Biochemist: The target is a bacterial protein-tyrosine-phosphatase, an enzyme that removes phosphate from tyrosine. Its sequence is: MVKVLFVCLGNICRSPLAEGIMMKKLQEEGLEEKVYVDSAGTGSWHLGEQPDDRTFKVARKNGITLESLARQVSLDDLEMFDYILVMDENNLANVKQLDAEGYHHPKIYLMRDFEPSANQHPVPDPFWGTDEEFEHIHEVLNMALEYFIEHLKASSKL

The starting design, a 66-residue minibinder, is: MLEFYKEKMLEAIEEYKEKKGKEEEFEKLADKIREEVEQSDDLEMLIAYYQNLRAYIGLEPFEEEN

Where does it sit?

Structural biologist: Its three helices face mostly loops, including target W45 and the stretch from target D125 to T130. The structures and binding outcomes here are all computed, not measured. Each variant is compared with its parent, the best design so far.

Biochemist: Is the binder predicted to hold the target more weakly or more strongly with E25→Q and M45→S?

Structural biologist: Much more strongly, by prediction, so this becomes the parent. In binder helix 3, M45 rests against target W45, whereas S45 hydrogen-bonds to target S44. In helix 2, E25 grazes target T130 and Q25 has no steady partner. The pose shifts, bringing binder I33 and E36 onto target W45 and letting binder D42 bond to target S44. Neither edit can take sole credit.

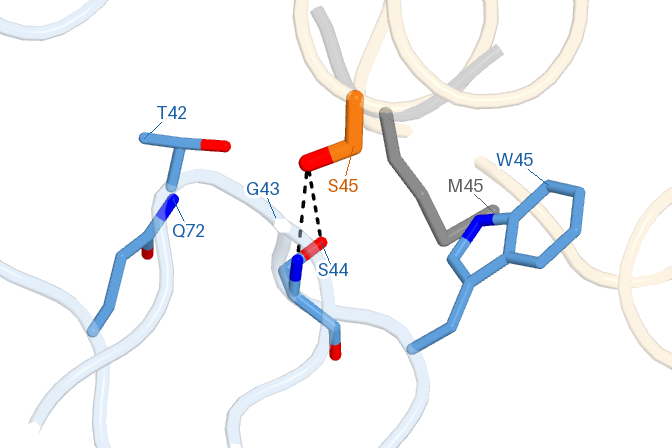
M45→S near target S44 and W45, with the old binder laid onto the new pose, the old side chain gray, the new one orange and target residues blue. These views use one predicted model apiece and draw its polar contacts as dashes; a bond that most other predictions lack is treated as absent in the text.

Biochemist: Is predicted binding lower or higher after S40→V and S45→M?

Structural biologist: Higher in the prediction, and both edits carry forward. Loop residue V40 lies against target W45, which serine only brushes. The restored methionine trades hydrogen bonds to target S44 for contact with target L9, G43 and W45. The pose moves again: binder K32 forms a salt bridge with target E49, and binder Q25 reaches target R54 and D131. More nonpolar cover around the tryptophan may explain the gain.

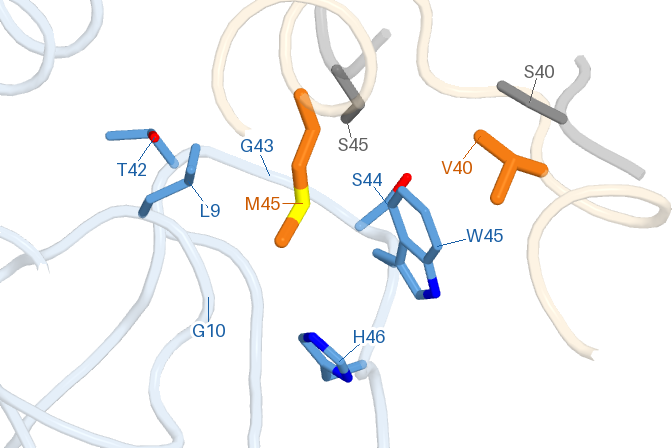
S45→M and S40→V near target L9, G43, S44 and W45.

Biochemist: Would ordering E36→F with V37→M give me a better binder?

Structural biologist: No, a worse one is predicted. Both parent residues touch target W45 from helix 2, E36 with a hydrogen bond. F36 meets target F127 and W128 instead, and M37 finds no lasting contact. In the shifted pose, binder Y16 also loses target W128, so the new aromatic contacts seem a poor exchange.

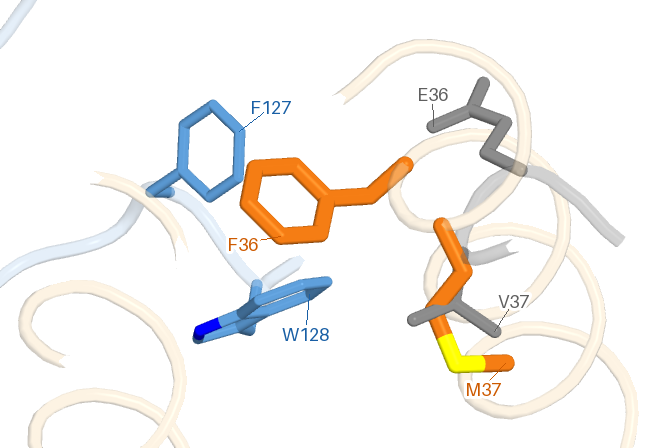
E36→F and V37→M with target F127 and W128, the old binder laid onto the new pose.

Biochemist: Are E36→Y and Y56→M expected to make it stick better?

Structural biologist: No, predicted binding is far worse, with no reliable placement of the binder. The edits replace E36, which bonds to target W45, and the helix 3 ring that lies against target W128 and G129. Either change could be responsible.

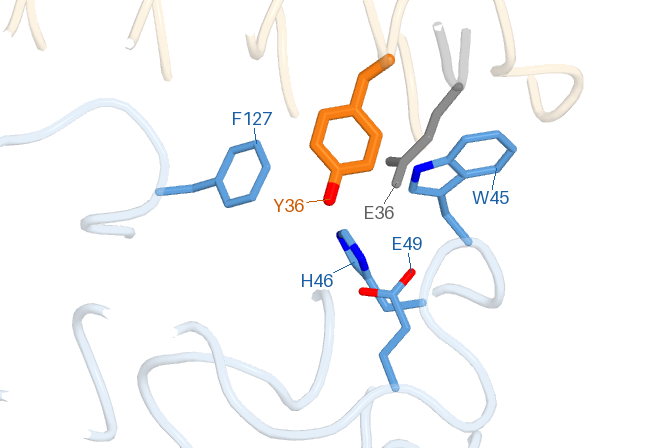
E36→Y near target W45, H46, E49 and F127.

Biochemist: If I drop Y56→R from the panel, do I miss a better binder?

Structural biologist: No, predicted binding falls sharply. Arginine keeps contact with target W128 and adds a salt bridge to target E133 and a hydrogen bond to the target D125 backbone, but loses target G129. I infer that a flat ring suits this loop better than a flexible, charged chain.

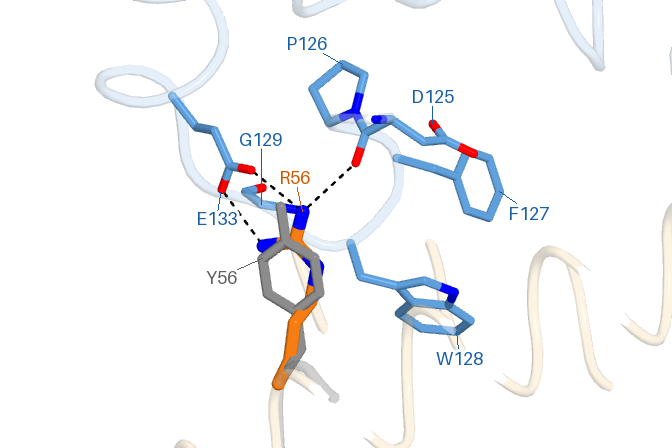
Y56→R near target D125, W128, G129 and E133.

Biochemist: Is the D42→Y variant predicted to bind more weakly than the parent, or more strongly?

Structural biologist: Much more weakly, the prediction says. From its loop, binder D42 hydrogen-bonds to target S44, backbone included. Tyrosine only skims that area, and binder M45 loses target L9. A short hydrogen-bond acceptor probably fits here better than a bulky ring.

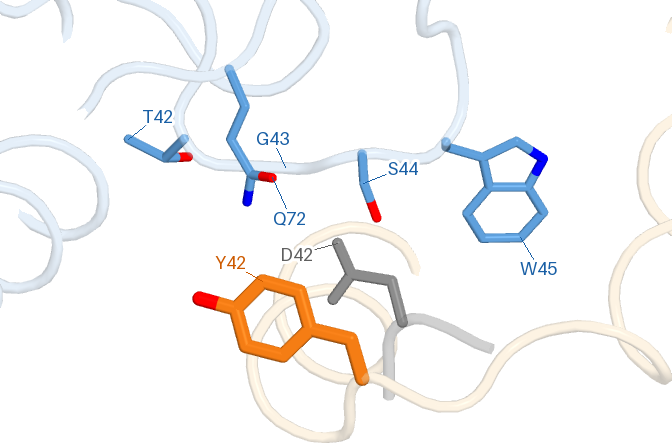
D42→Y near target T42, G43, S44 and Q72.

Biochemist: Is modelled binding lower or higher after F26→T and L53→F?

Structural biologist: Far lower by prediction, and the complex is too uncertain to read. In the parent, F26 in helix 2 touches target T130, and L53 in helix 3 touches target W128. Shrinking one may remove support and enlarging the other may crowd the tryptophan, but I can't separate them.

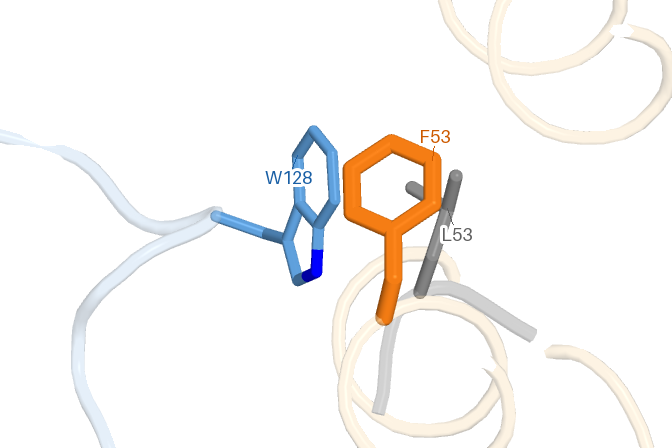
L53→F beside target W128, the variant laid onto the parent's pose.

Biochemist: Would ordering I33→R get me a better binder?

Structural biologist: No, a much worse one is expected. I33, in helix 2, spans target W45, F127 and W128. Arginine gains a salt bridge to target D52, but gives up target W45 and brings its charge near target R54. This aromatic cluster appears to prefer a nonpolar partner.

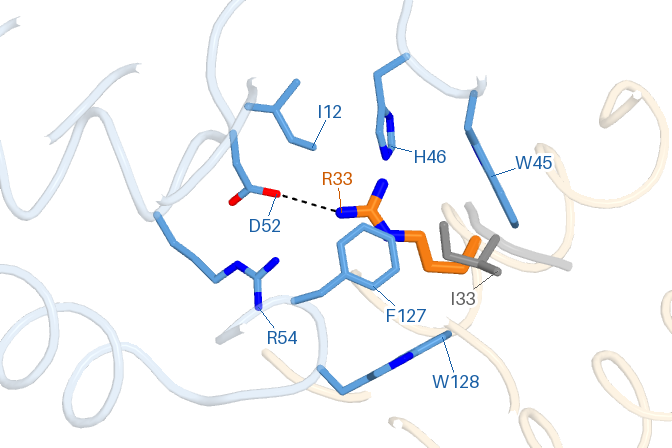
I33→R among target W45, D52, R54, F127 and W128.

Biochemist: Does D42→Y together with M45→Q improve its predicted grip?

Structural biologist: No, modelled binding is far worse. Q45 retains methionine's neighbours and adds hydrogen bonds to the backbone of target S44 and W45. Y42 touches target G43 but lacks aspartate's bonds to target S44. Since D42→Y is costly alone, glutamine's own effect stays unclear.

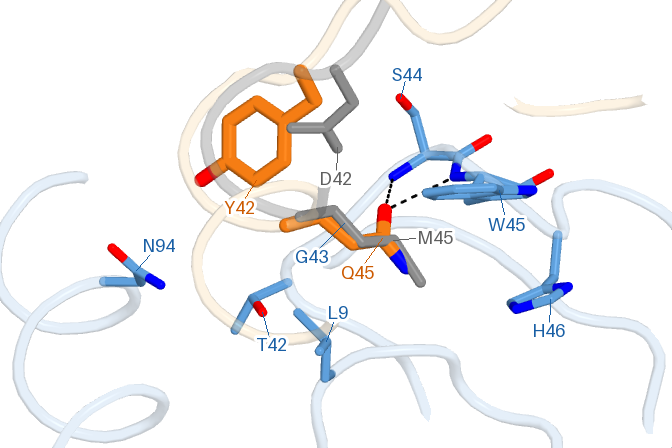
M45→Q and D42→Y near target L9, G43, S44 and W45.

Biochemist: I'm tempted to skip Y16→H with L46→P. Would I miss an improvement?

Structural biologist: No, predicted binding drops steeply, and no trustworthy pose emerges. Y16, in helix 1, touches target W128 and bonds to its backbone, while binder L46 touches target W45. Histidine may not reach as far, and proline may disrupt helix 3.

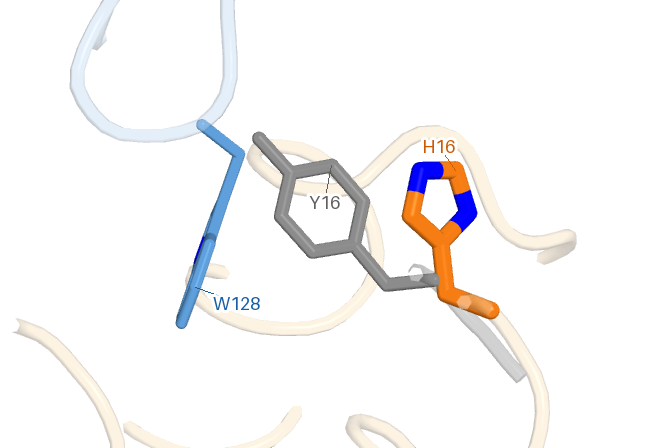
Y16→H beside target W128, the variant laid onto the parent's pose.

Biochemist: Is the V40→Y variant expected to bind more weakly or more strongly?

Structural biologist: More weakly, the prediction suggests. Tyrosine keeps valine's contact with target W45, bonds to its backbone and touches target S44. However, binder K32 loses its salt bridge, and binder Q25 loses target R54 and D131. The larger ring may improve local contact at the expense of helix 2.

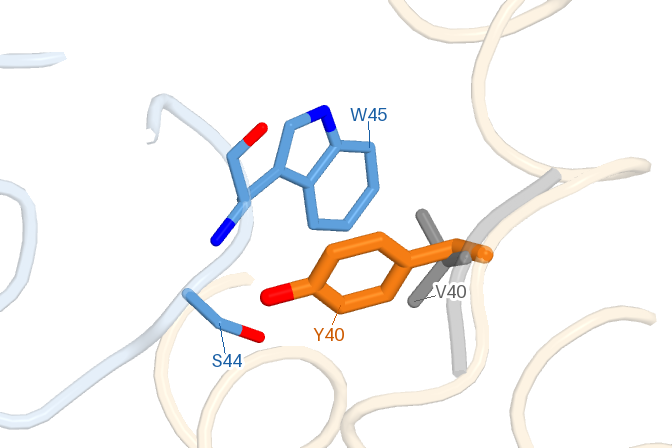
V40→Y beside target S44 and W45.

Biochemist: Is predicted binding lower or higher after M45→K?

Structural biologist: Much lower, as computed. Lysine touches target S44 and W45 but loses methionine's contact with target L9 and G43, and those same binder K32 and Q25 contacts go. Neutral serine and methionine both appear in improved designs, so an unpaired charge may be the problem.

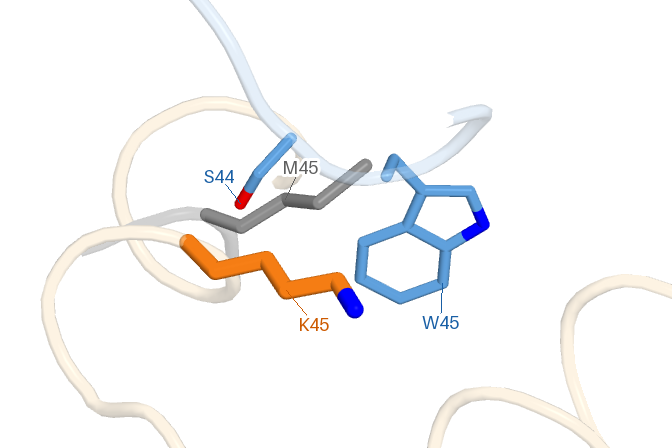
M45→K beside target S44 and W45, the old binder laid onto the new pose.

Biochemist: Would ordering V40→I with L46→D give me a better binder?

Structural biologist: No, the prediction is far worse and leaves the binder's position unresolved. Both parent residues lie against target W45. I suspect the aspartate, which puts charge against an aromatic surface, but isoleucine isn't tested alone.

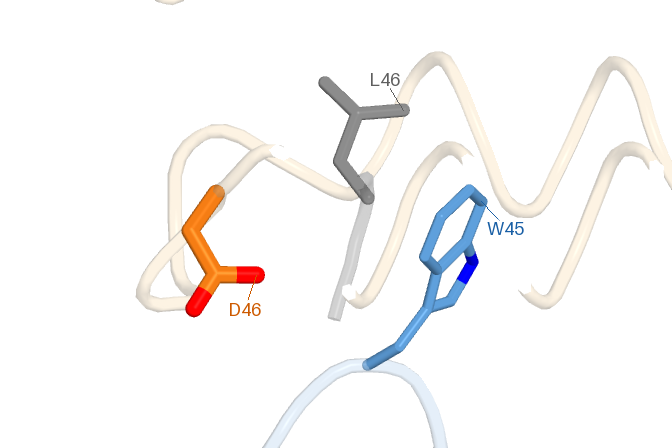
L46→D beside target W45, the variant laid onto the parent's pose.

Biochemist: Are M9→Q and K32→D predicted to help it stick?

Structural biologist: No, expected binding is much worse, without a dependable pose. Glutamine makes a helix 1 contact with target W128 more polar. Aspartate replaces the lysine that pairs with target E49, and could repel it. Both are plausible causes.

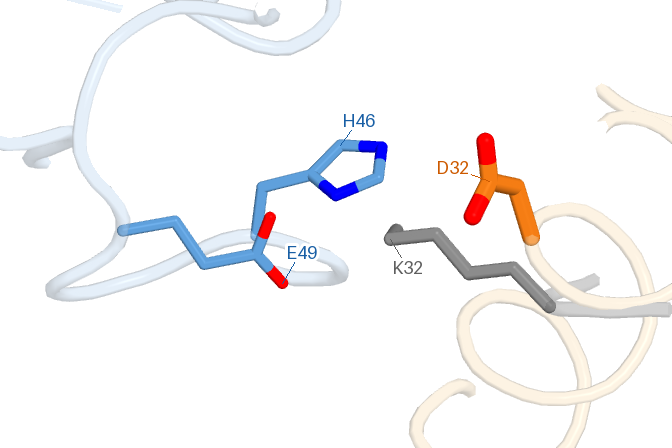
K32→D near target H46 and E49, the variant laid onto the parent's pose.

Biochemist: Would dropping L53→I mean missing a better binder?

Structural biologist: Yes, it is predicted to bind better and becomes the parent. Both isomers touch target W128, but neighbouring binder N52 now contacts that tryptophan too and bonds to the target D125 backbone. Isoleucine's earlier branch may seat helix 3 more snugly.

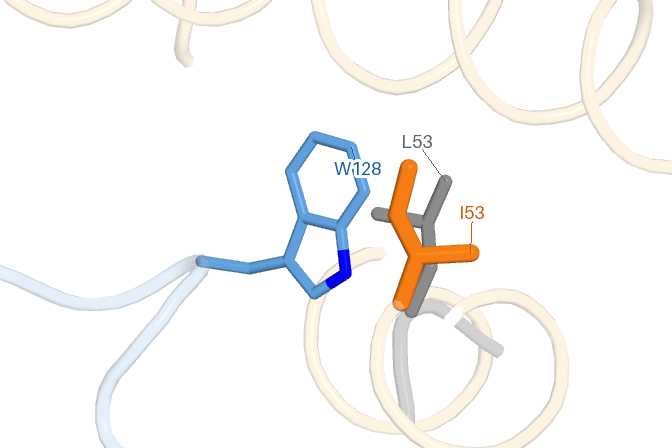
L53→I beside target W128.

Biochemist: Is the variant with D42→N and I53→L predicted to bind more weakly or more strongly?

Structural biologist: Much more weakly, by prediction. Despite its similar size, asparagine doesn't keep aspartate's bonds to target S44, which suggests the charge matters. Leucine still touches target W128, but binder N52 loses its bond to target D125. Because this also undoes a favorable edit, asparagine can't take all the blame.

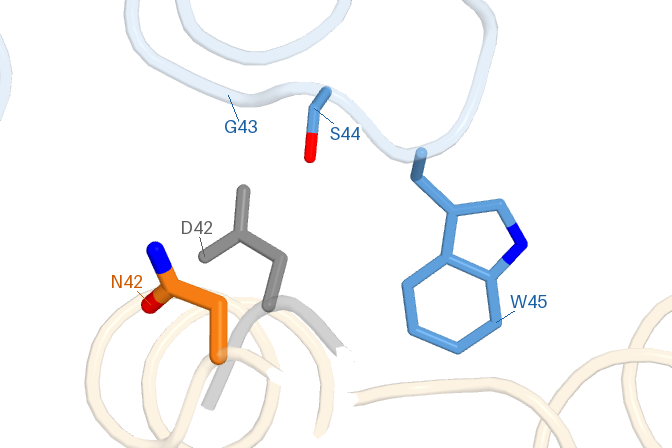
D42→N near target G43, S44 and W45.

Biochemist: Is computed binding lower or higher after E44→D and N52→Q?

Structural biologist: Neither; it is predicted to be about the same, so the parent stays. In helix 3, E44 only grazes target N94, and D44 has no steady contact. Q52, like asparagine, bonds to target D125 and touches target W128, so the longer amide seems tolerated.

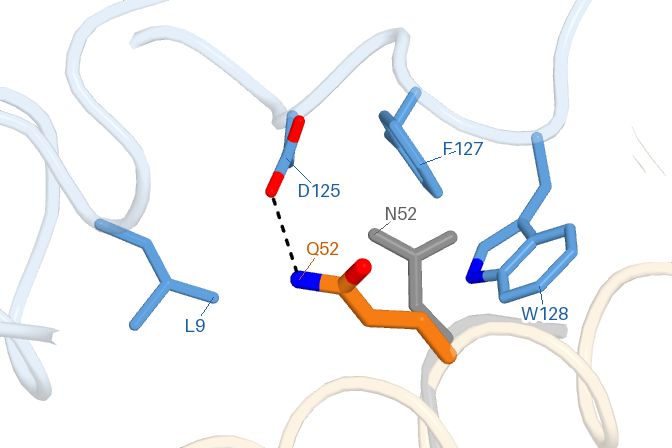
N52→Q near target D125, F127 and W128.

Biochemist: Would ordering N52→Q with Y56→R give me a better binder?

Structural biologist: No, a far worse one is predicted, with no credible pose. In this parent, Y56 touches target W128 and G129 and bonds to target E133. Arginine is the likelier cause, since it is costly alone in an earlier parent, while Q52 appears in an equivalent variant.

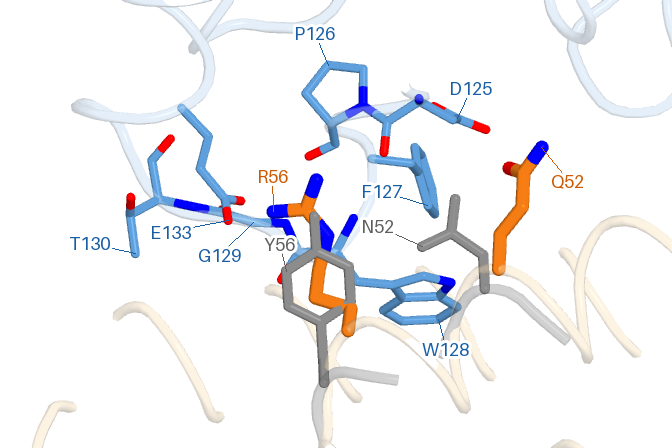
Y56→R and N52→Q near target D125, W128, G129 and E133, the variant laid onto the parent's pose.

Biochemist: Which design is best overall?

Structural biologist: The one carrying E25→Q, S40→V and L53→I, with M45 restored. It is predicted to bind far better than the start, with a confidently modelled interface. Its sequence is: MLEFYKEKMLEAIEEYKEKKGKEEQFEKLADKIREEVEQVDDLEMLIAYYQNIRAYIGLEPFEEEN

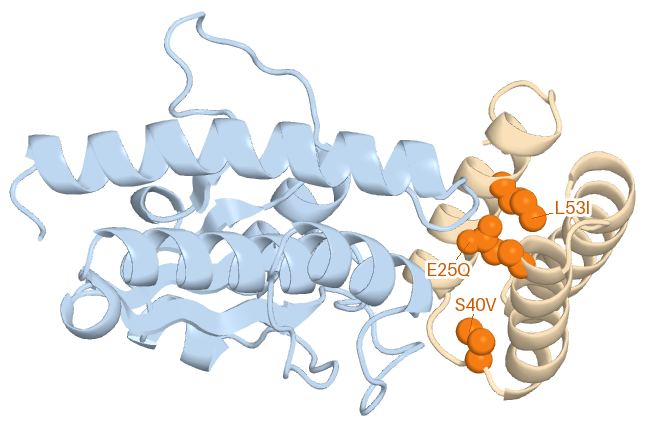
The whole final complex, with the target pale blue, the binder pale orange and side chains that differ from the start as orange spheres.

Biochemist: What does this target want from a binder?

Structural biologist: The predictions favor largely nonpolar cover for two tryptophans. Binder V37, V40, M45, L46 and Y49 surround target W45, while binder M9, Y16, L29, I53 and Y56 surround target W128. Binder I33 bridges the two. The preferred side chains are compact and branched at binder positions 33, 40 and 53, neutral at 45 and aromatic at 56.

The favored design also has polar anchors: binder D42 to target S44, binder K32 to target E49, binder E36 to target W45, binder Y16 to the target W128 backbone, and an amide at binder 52 to target D125. Several are changed only in pairs, so their individual worth is uncertain.

The predictions argue against arginine at binder 33 or 56, lysine at 45, and tyrosine at 40 or 42, even where these offer a new salt bridge or hydrogen bond.